# A nanobody against the FKBP-type domain of trigger factor

A phenylalanine on a loop is the most distinctive residue of this site, offering an aromatic ring among polar neighbors. The site also includes a β-strand with adjacent isoleucines and a short glycine-leucine-proline loop. The target is the FKBP-type PPIase domain of trigger factor from *Protochlamydia amoebophila*.

Target sequence: GDFINVDVTILEETPRLIIDNQRTQVNQSGLPSWIQEKVIGLNAGASAEGMTQPNEKFPDPDFKSVPFRVTVKTIWQGNMP

Starting nanobody (VHH): QVQLVESGGGLVQAGGSLRLSCAASGRTISDYAVAWFRRAPGKEREFVAAISSLIGYPYYTDSVKGRFTISRDHAKNTVSLQMNSLRPEDTAVYYCAASRVFNTDDTAYDSWGQGTRVTVSA

Predicted starting complex, target first:
């Protein structure tokens, strides 16, 4: 499958980058499902927005759902040896 | 400035388990991406696992998936790495690192612990 590099920013009053240029494989576990669904079909340079979701495996009692943006920085097709 | 202290390293036989702990002081650990890196003798430091800031999502390098679990404890202000089914190849000094952003590249991290040694005997 294809690999992408993504940024993830939390869109509260002051936008806050939390994931910086992270390489991940499309349709494989490497991002939360609620981020991964936003990047499917995007071209390089494109963004999508959504709301953060809690992590059921690692509950955070202080969790609050907040808006986020994910940006696909680069796309590359890798048949890596 | 977040300050980090690792603990929990030691000697264990292959197939055994260890739990590493990274205690933070000076700052609230959930405001940081916290990662474990390891350096084996004669090798470069490599990414092992991390938990992202705020959202608390775990990330693992492929060789440890299914064997290691990273978790965060807000009350103790700690991040832990539960290491199961240990192999001799897991022998390394393990470092806890923190940054406001997550990346698997160690250059993204500006706060580092001193390391804890893990030795896995055959």
């Amino acid at each position: 499958g294809d690999f992408i590099n993504v940024d993830v920013t939390i869109l509260e009053e002051t936008p806050r980058l939390i994931i910086d240029n992270q390489r991940t494989q499309v349709n494989q576990s490497g991002l939360p499902s609620w981020i991964q669904e936003k990047v499917i079909g995007l071209n390089a340079g494109a963004s999508a927005e959504g709301m953060t979701q809690p992590n059921e495996k690692f509950p955070d009692p202080d969790f609050k759902s907040v808006p986020f943006r994910v940006t696909v920085k680069t796309i590359w097709q890798g048949n890596m040896p | 400035q977040v300050q980090l202290v690792e603990s929990g390293g030691g000697l264990v036989q292959a197939g055994g388990s260890l739990r590493l702990s990274c205690a933070a002081s000076g700052r609230t650990i959930s405001d940081y991406a916290v990662a474990w890196f390891r350096r084996a003798p004669g090798k470069e430091r490599e990414f092992v696992a991390a938990i992202s800031s705020l959202i608390g999502y775990p990330y693992y390098t492929d060789s440890v998936k299914g064997r290691f679990t990273i978790s965060r404890d807000h009350a103790k202000n700690t991040v832990s790495l539960q290491m199961n089914s240990l192999r001799p190849e897991d022998t390394a000094v393990y470092y806890c690192a923190a940054s406001r952003v997550f990346n698997t590249d160690d250059t993204a991290y500006d706060s580092w612990g001193q390391g804890t040694r893990v030795t896995v005997s055959a």

All structures here are models, and all outcomes are computed from them rather than measured. Numbering runs sequentially along each chain and follows no antibody scheme. Mutations are always in the binder, and each candidate is built from and compared with the current lead, the best design so far.

## 1. Pro58Arg + Arg100Asn + Thr104Ile

Pro58 in CDR2 rests on the target's loop phenylalanine, Phe58. In CDR3, Arg100 lies near the like-charged target Arg16, while Thr104 touches target Gln22 and hydrogen-bonds to it through its backbone.

The mutations are predicted to be tolerated, without clear gain, and are not kept. Arg58 still meets target Phe58, but Asn100 and Ile104 only graze the target, and binder Asn103 loses its bond to target Asp20. Reduced repulsion and new CDR2 packing on target Ile19 and Gln22 may offset these losses.

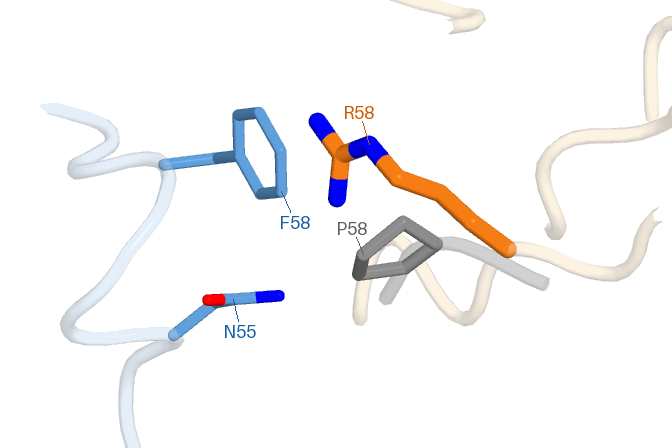
Pro58Arg beside target Asn55 and Phe58, with the old side chain gray, the new one orange and target residues blue. Only one of the repeated predictions is pictured each time, with dashes for its possible hydrogen bonds; some don't hold up in repeat predictions, and the text doesn't count them.

## 2. Asn103Ala + Thr104Gln

Both residues make polar contacts from CDR3: Asn103 with the backbone of target Asp20, and Thr104 with target Gln22.

This candidate underperforms in silico. It yields no reliable pose, so its contacts cannot be read. Alanine cannot form a side-chain hydrogen bond, a plausible cost, although either mutation could be responsible.

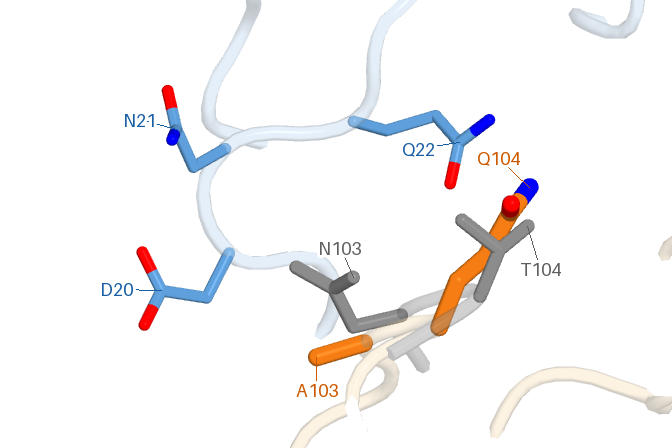
Asn103Ala + Thr104Gln with target Asp20, Asn21 and Gln22.

## 3. Tyr57Pro + Asn103Ser

Tyr57 in CDR2 lies against target Pro32, and Asn103 bonds to the backbone of target Asp20.

The pair is predicted to be severely damaging, and the binder cannot be placed with confidence. Proline removes an aromatic face and restricts the backbone, while serine has less reach than asparagine. Either change might unseat its loop.

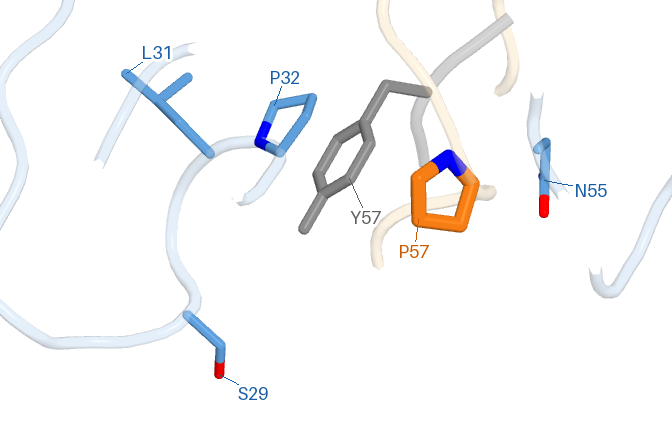
Tyr57Pro with target Leu31, Pro32 and Asn55.

## 4. Tyr57His

Here the tyrosine that covers target Pro32 is changed on its own.

The mutation is computed to be unfavorable. No dependable pose emerges, but the smaller, more polar histidine ring is probably a poorer partner for a nonpolar proline.

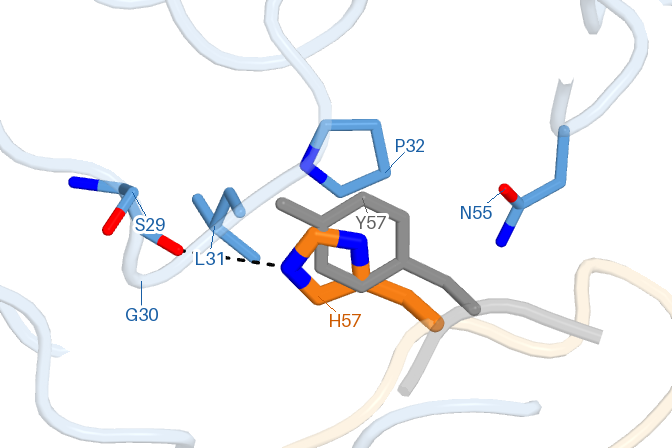
Tyr57His near target Gly30, Leu31 and Pro32.

## 5. Ser52Leu + Tyr57Trp + Pro58Gln

All three positions lie in CDR2. Ser52 has no consistent target contact, Tyr57 touches target Pro32, and Pro58 touches target Phe58.

The combination is predicted to improve binding and becomes the current lead. Leu52 reaches target Ile19, and Gln58 stays against target Phe58. Trp57 spreads over target Ile19, Gly30, Leu31 and Pro32 and hydrogen-bonds to the Gly30 backbone. Greater burial of nonpolar surface is a likely explanation, though no single mutation can take the credit.

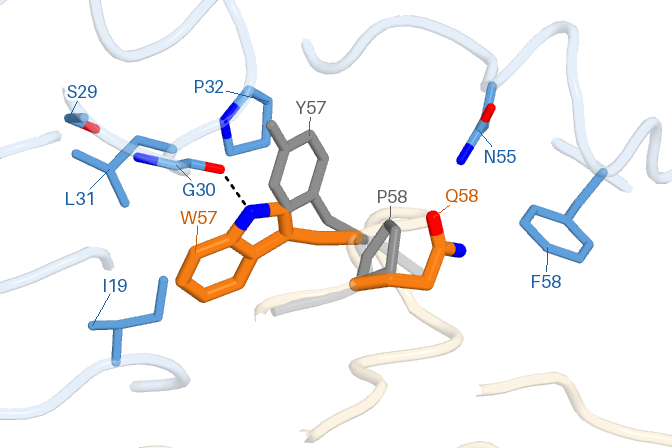
Tyr57Trp + Pro58Gln with target Ile19, Gly30, Leu31, Pro32 and Phe58.

## 6. Asp31Gln + Leu52Phe + Asn103Thr

Asp31 in CDR1 holds target Arg16 through a salt bridge and a backbone hydrogen bond. Leu52 contacts target Ile19, and Asn103 bonds to the backbone of target Asp20.

The candidate is inferior by the score. Gln31 hydrogen-bonds to target Arg16 but lacks the charge pairing, Phe52 shifts to target Ile18, and Thr103 finds no steady partner. Binder Phe102 also loses its backbone bond to target Asp20, which suggests that CDR3 sits less securely along the strand.

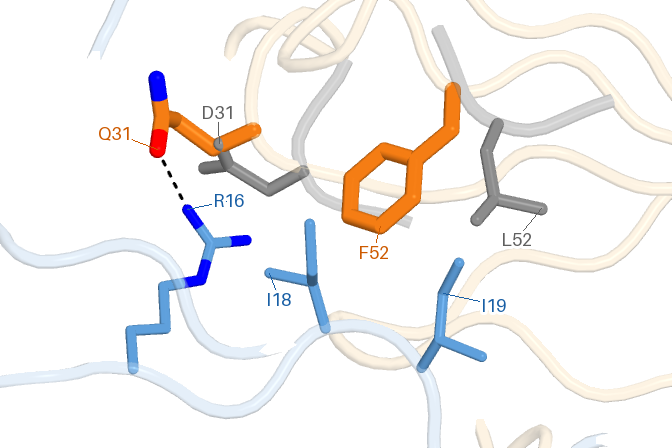
Asp31Gln + Leu52Phe with target Arg16, Ile18 and Ile19.

## 7. Gly56Asp

Gly56 in CDR2 uses its backbone to hydrogen-bond to target Asn55.

The result is about level by the score, so the current lead stands. Asp56 bonds to the backbones of target Asn55 and Asp60 and touches target Phe63. However, its negative charge approaches that of Asp60, binder Gln58 leaves target Phe58, and binder Thr104 loses its hydrogen bonding to target Gln22. The gains and costs appear to cancel.

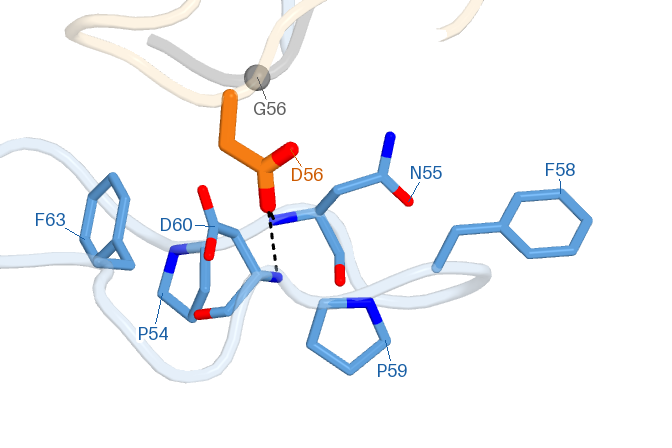
Gly56Asp with target Asn55, Phe58, Asp60 and Phe63.

## 8. Val34Met + Gln58Arg + Phe102Leu

Val34 in CDR1 has no lasting target contact, and Gln58 leans on target Phe58. Phe102 in CDR3 pairs its backbone with those of target Ile18 and Asp20 while packing against target Ile19 and Gln22.

The set is computed to be strongly unfavorable and gives no trustworthy pose. Arginine at position 58 appears in the neutral candidate 1, so suspicion leans toward the lost ring or the longer side chain at position 34, but the effects are not separated.

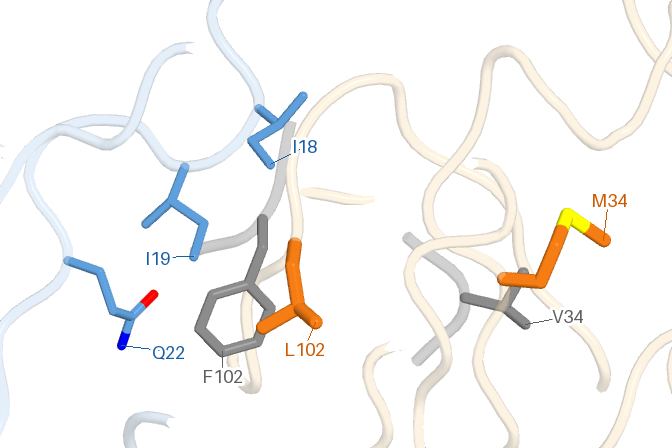
Val34Met + Phe102Leu with target Ile18, Ile19 and Gln22.

## 9. Ser53Pro + Gly56Asp

Ser53 in CDR2 has no steady partner on the target, and the Gly56 backbone bonds to target Asn55.

This candidate outperforms the current lead in silico by a wide margin and replaces it. Pro53 settles against target Ile18, and Asp56 retains the backbone bond. Binder Trp57 trades target Ile19 and Gly30 packing for contact with target Asn55, and binder Arg100 gains a backbone bond to target Arg16. The salt bridge from framework Arg72 to target Asp60 disappears.

Since Gly56Asp alone is neutral, the gain seems to require the proline, by itself or together with the aspartate. Its ring may both cover the isoleucine and stiffen CDR2 in a suitable shape.

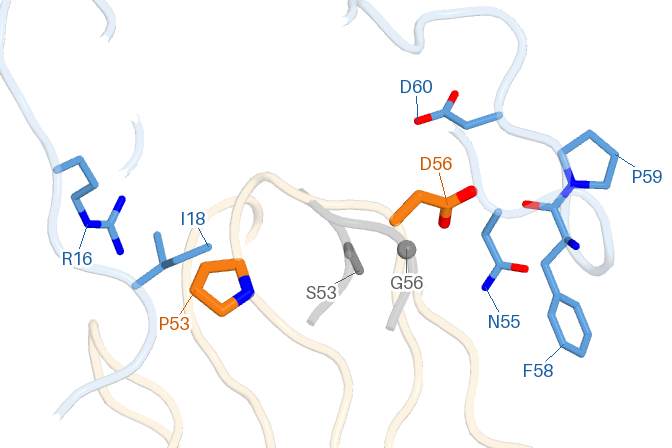
Ser53Pro + Gly56Asp with target Arg16, Ile18, Asn55 and Asp60.

## 10. Ile55Trp + Trp57Ser

Ile55 in CDR2 sits against target Ile18 and Trp34. Trp57 covers target Leu31, Pro32 and Asn55 and bonds to the backbone of target Gly30.

The pair is predicted to impair binding greatly. Trp55 reaches additional target residues, Ile10, Thr52 and Phe63, whereas Ser57 keeps only target Pro32. Losing the large ring at 57 is a likely cost, in line with candidate 4, although extra bulk at 55 may also displace the loop.

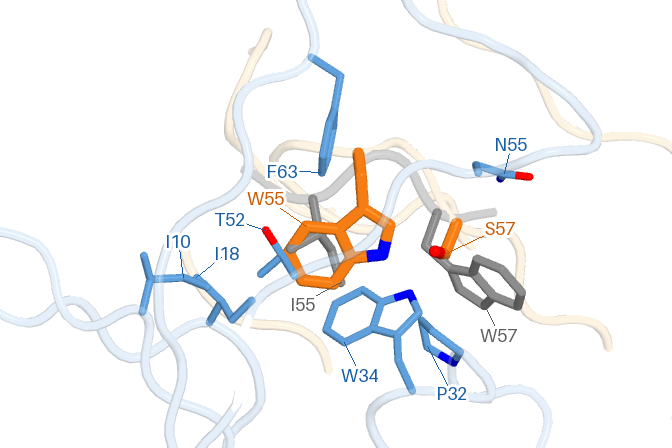
Ile55Trp + Trp57Ser with target Ile10, Ile18, Pro32, Trp34 and Phe63.

## 11. Asp56Asn

Asp56 bonds through its backbone to target Asn55, in the loop that also carries target Asp60.

The mutation is predicted to be advantageous and is carried forward in the current lead. Asn56 preserves that bond and adds one to the backbone of target Phe58. The amide has nearly the shape of the carboxylate but can donate a hydrogen bond and carries no charge, which probably suits this acidic loop.

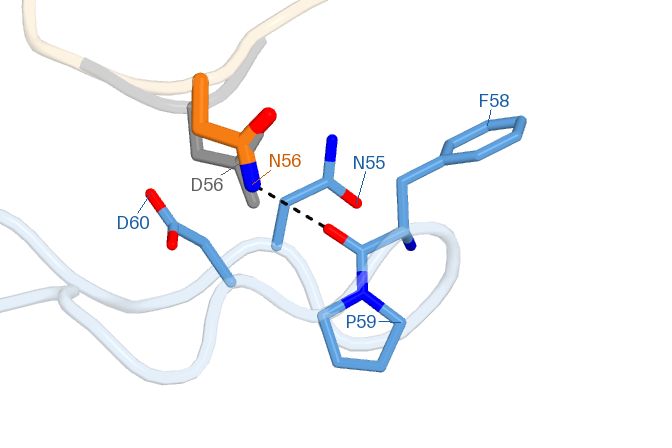
Asp56Asn with target Asn55, Phe58, Pro59 and Asp60.

## 12. Pro53Leu + Asn56His

Pro53 contacts target Ile18, while Asn56 bonds to target Asn55 and the backbone of target Phe58.

The candidate is far inferior by the score. Leu53 makes no stable contact, and neighboring binder Leu54 comes away from target Arg16 and Ile18. His56 bonds to target Asp60 in place of the Phe58 backbone. This fits a role for proline in shaping CDR2, but the histidine may share the blame.

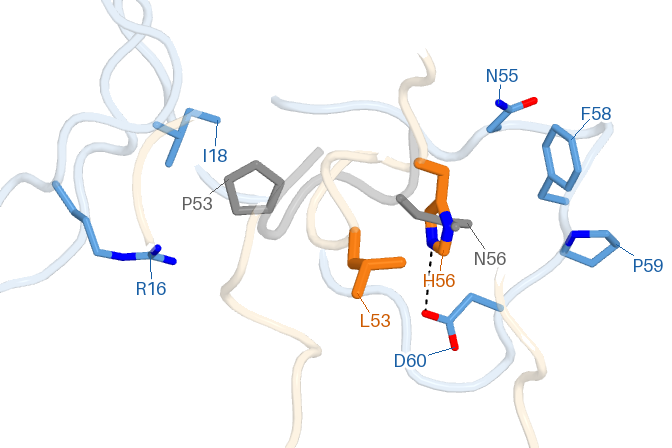
Pro53Leu + Asn56His with target Ile18, Asn55, Phe58 and Asp60.

## 13. Gln58Thr

In the current lead, Gln58 hydrogen-bonds to target Asn55 and lies against target Phe58.

This single mutation is computed to be highly unfavorable. Thr58 scarcely reaches either residue, and binder Asn56 loses its bond to the target Phe58 backbone. Proline, arginine and glutamine can all meet that phenylalanine, so the short, β-branched shape of threonine is a likely problem.

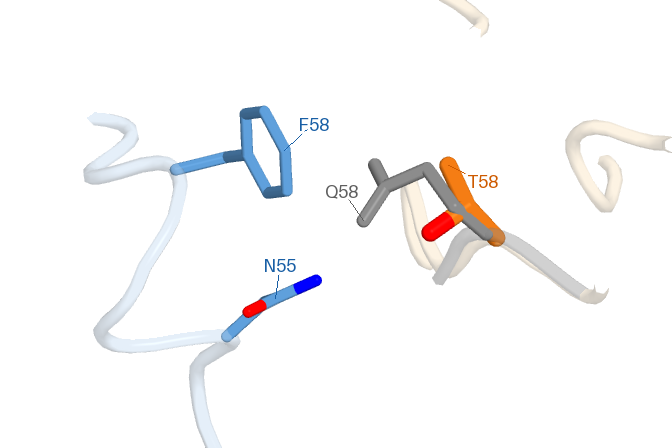
Gln58Thr with target Asn55 and Phe58.

## 14. Asp31Trp + Val101Phe + Asn103Thr

The Asp31 backbone bonds to target Arg16. In CDR3, Val101 fits against target Leu17, Ile18 and Asp20, and Asn103 bonds to the backbones of target Asp20 and Asn21.

The candidate underperforms badly in silico, and its placement on the target is uncertain. The large rings may crowd the strand, and threonine may fail to replace the asparagine's bonding, as in candidate 6.

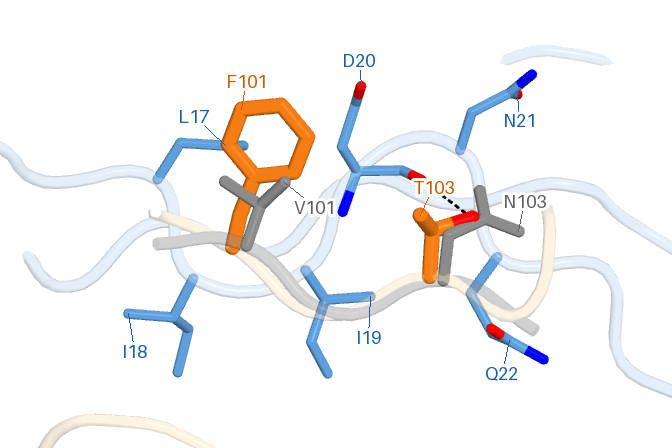
Val101Phe + Asn103Thr along target Leu17 through Gln22.

## 15. Tyr59Glu + Val101Trp + Phe102Tyr

Tyr59 in CDR2 touches target Gly30 and Leu31. Val101 and Phe102 line the target strand, with the Phe102 backbone bonded to target Ile18 and Asp20.

Together the mutations are predicted to be very damaging. The new residues keep their packing partners, and Trp101 adds a bond to the backbone of target Leu17. Yet Tyr102 lacks the backbone bond to target Asp20, and binder Trp57 loses its hold on target Gly30 and Leu31. Added bulk or charge may shift both binder loops out of alignment.

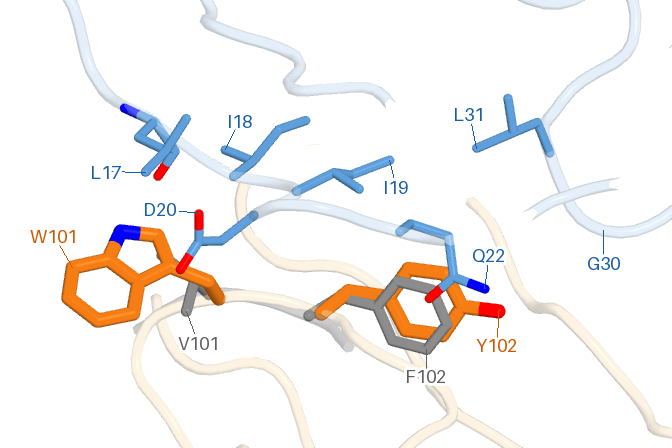
Val101Trp + Phe102Tyr with target Leu17, Ile18, Ile19, Asp20 and Gln22.

## 16. Phe102Leu

Phe102, which pairs with the strand and covers target Ile19 and Gln22, is now changed alone.

The mutation is predicted to impair binding sharply. Leu102 keeps the backbone bonds and still touches target Gln22, but no longer reaches target Ile19. Binder Trp57 also loses target Gly30 and Leu31, and binder Asn103 loses target Asn21. Backbone pairing seems insufficient without the ring's packing, which may also help explain candidate 8.

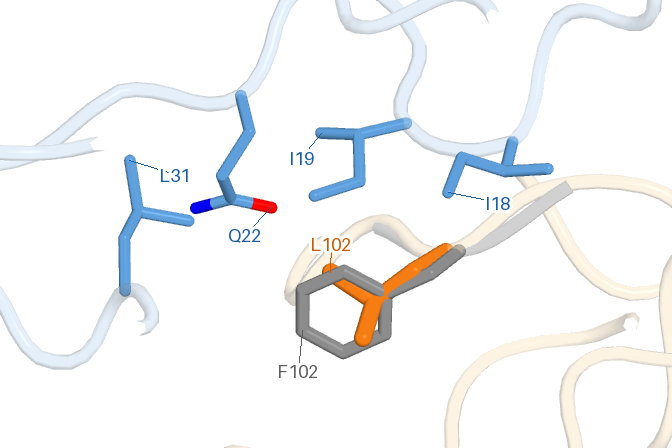
Phe102Leu with target Ile18, Ile19, Gln22 and Leu31.

## The resulting design

The best design is candidate 11, which is far superior to the start by the score and has a confidently predicted interface. It carries Ser52Leu + Ser53Pro + Gly56Asn + Tyr57Trp + Pro58Gln, all in CDR2.

Final sequence: QVQLVESGGGLVQAGGSLRLSCAASGRTISDYAVAWFRRAPGKEREFVAAILPLINWQYYTDSVKGRFTISRDHAKNTVSLQMNSLRPEDTAVYYCAASRVFNTDDTAYDSWGQGTRVTVSA

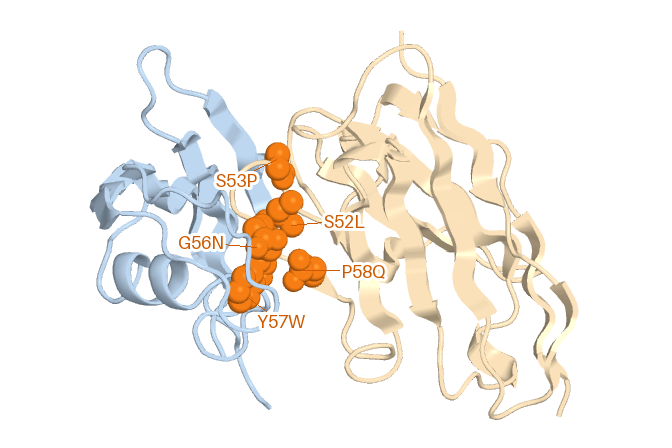
The whole final complex, with the target pale blue, the binder pale orange and side chains that differ from the start as orange spheres.

## What this target wants from a binder

Along the target strand from Arg16 to Gln22, the predictions favor a CDR3 that pairs backbone to backbone and places phenylalanine at binder position 102 over target Ile19. A compact valine at 101 and a hydrogen-bonding asparagine at 103 also appear preferred, although neither is tested alone.

In CDR2, they favor leucine at 52 and proline at 53 against the target's isoleucines, and a large aromatic residue at 57 over target Leu31 and Pro32. Neutral amides at 56 and 58 suit the target loop bearing Asn55 and Phe58. The support for Leu52, Pro53 and Trp57 comes from combined mutations, whereas single mutations support Asn56, Gln58 and Phe102.

The predictions argue against smaller residues at binder position 57, threonine at 58 and leucine at 102, and they rank aspartate below asparagine at 56. Candidates with bulky aromatics at 55 or 101 also fare poorly, though always alongside other changes. Extra contacts seem to be worth little here when they come at the expense of strand pairing or the fit of CDR2.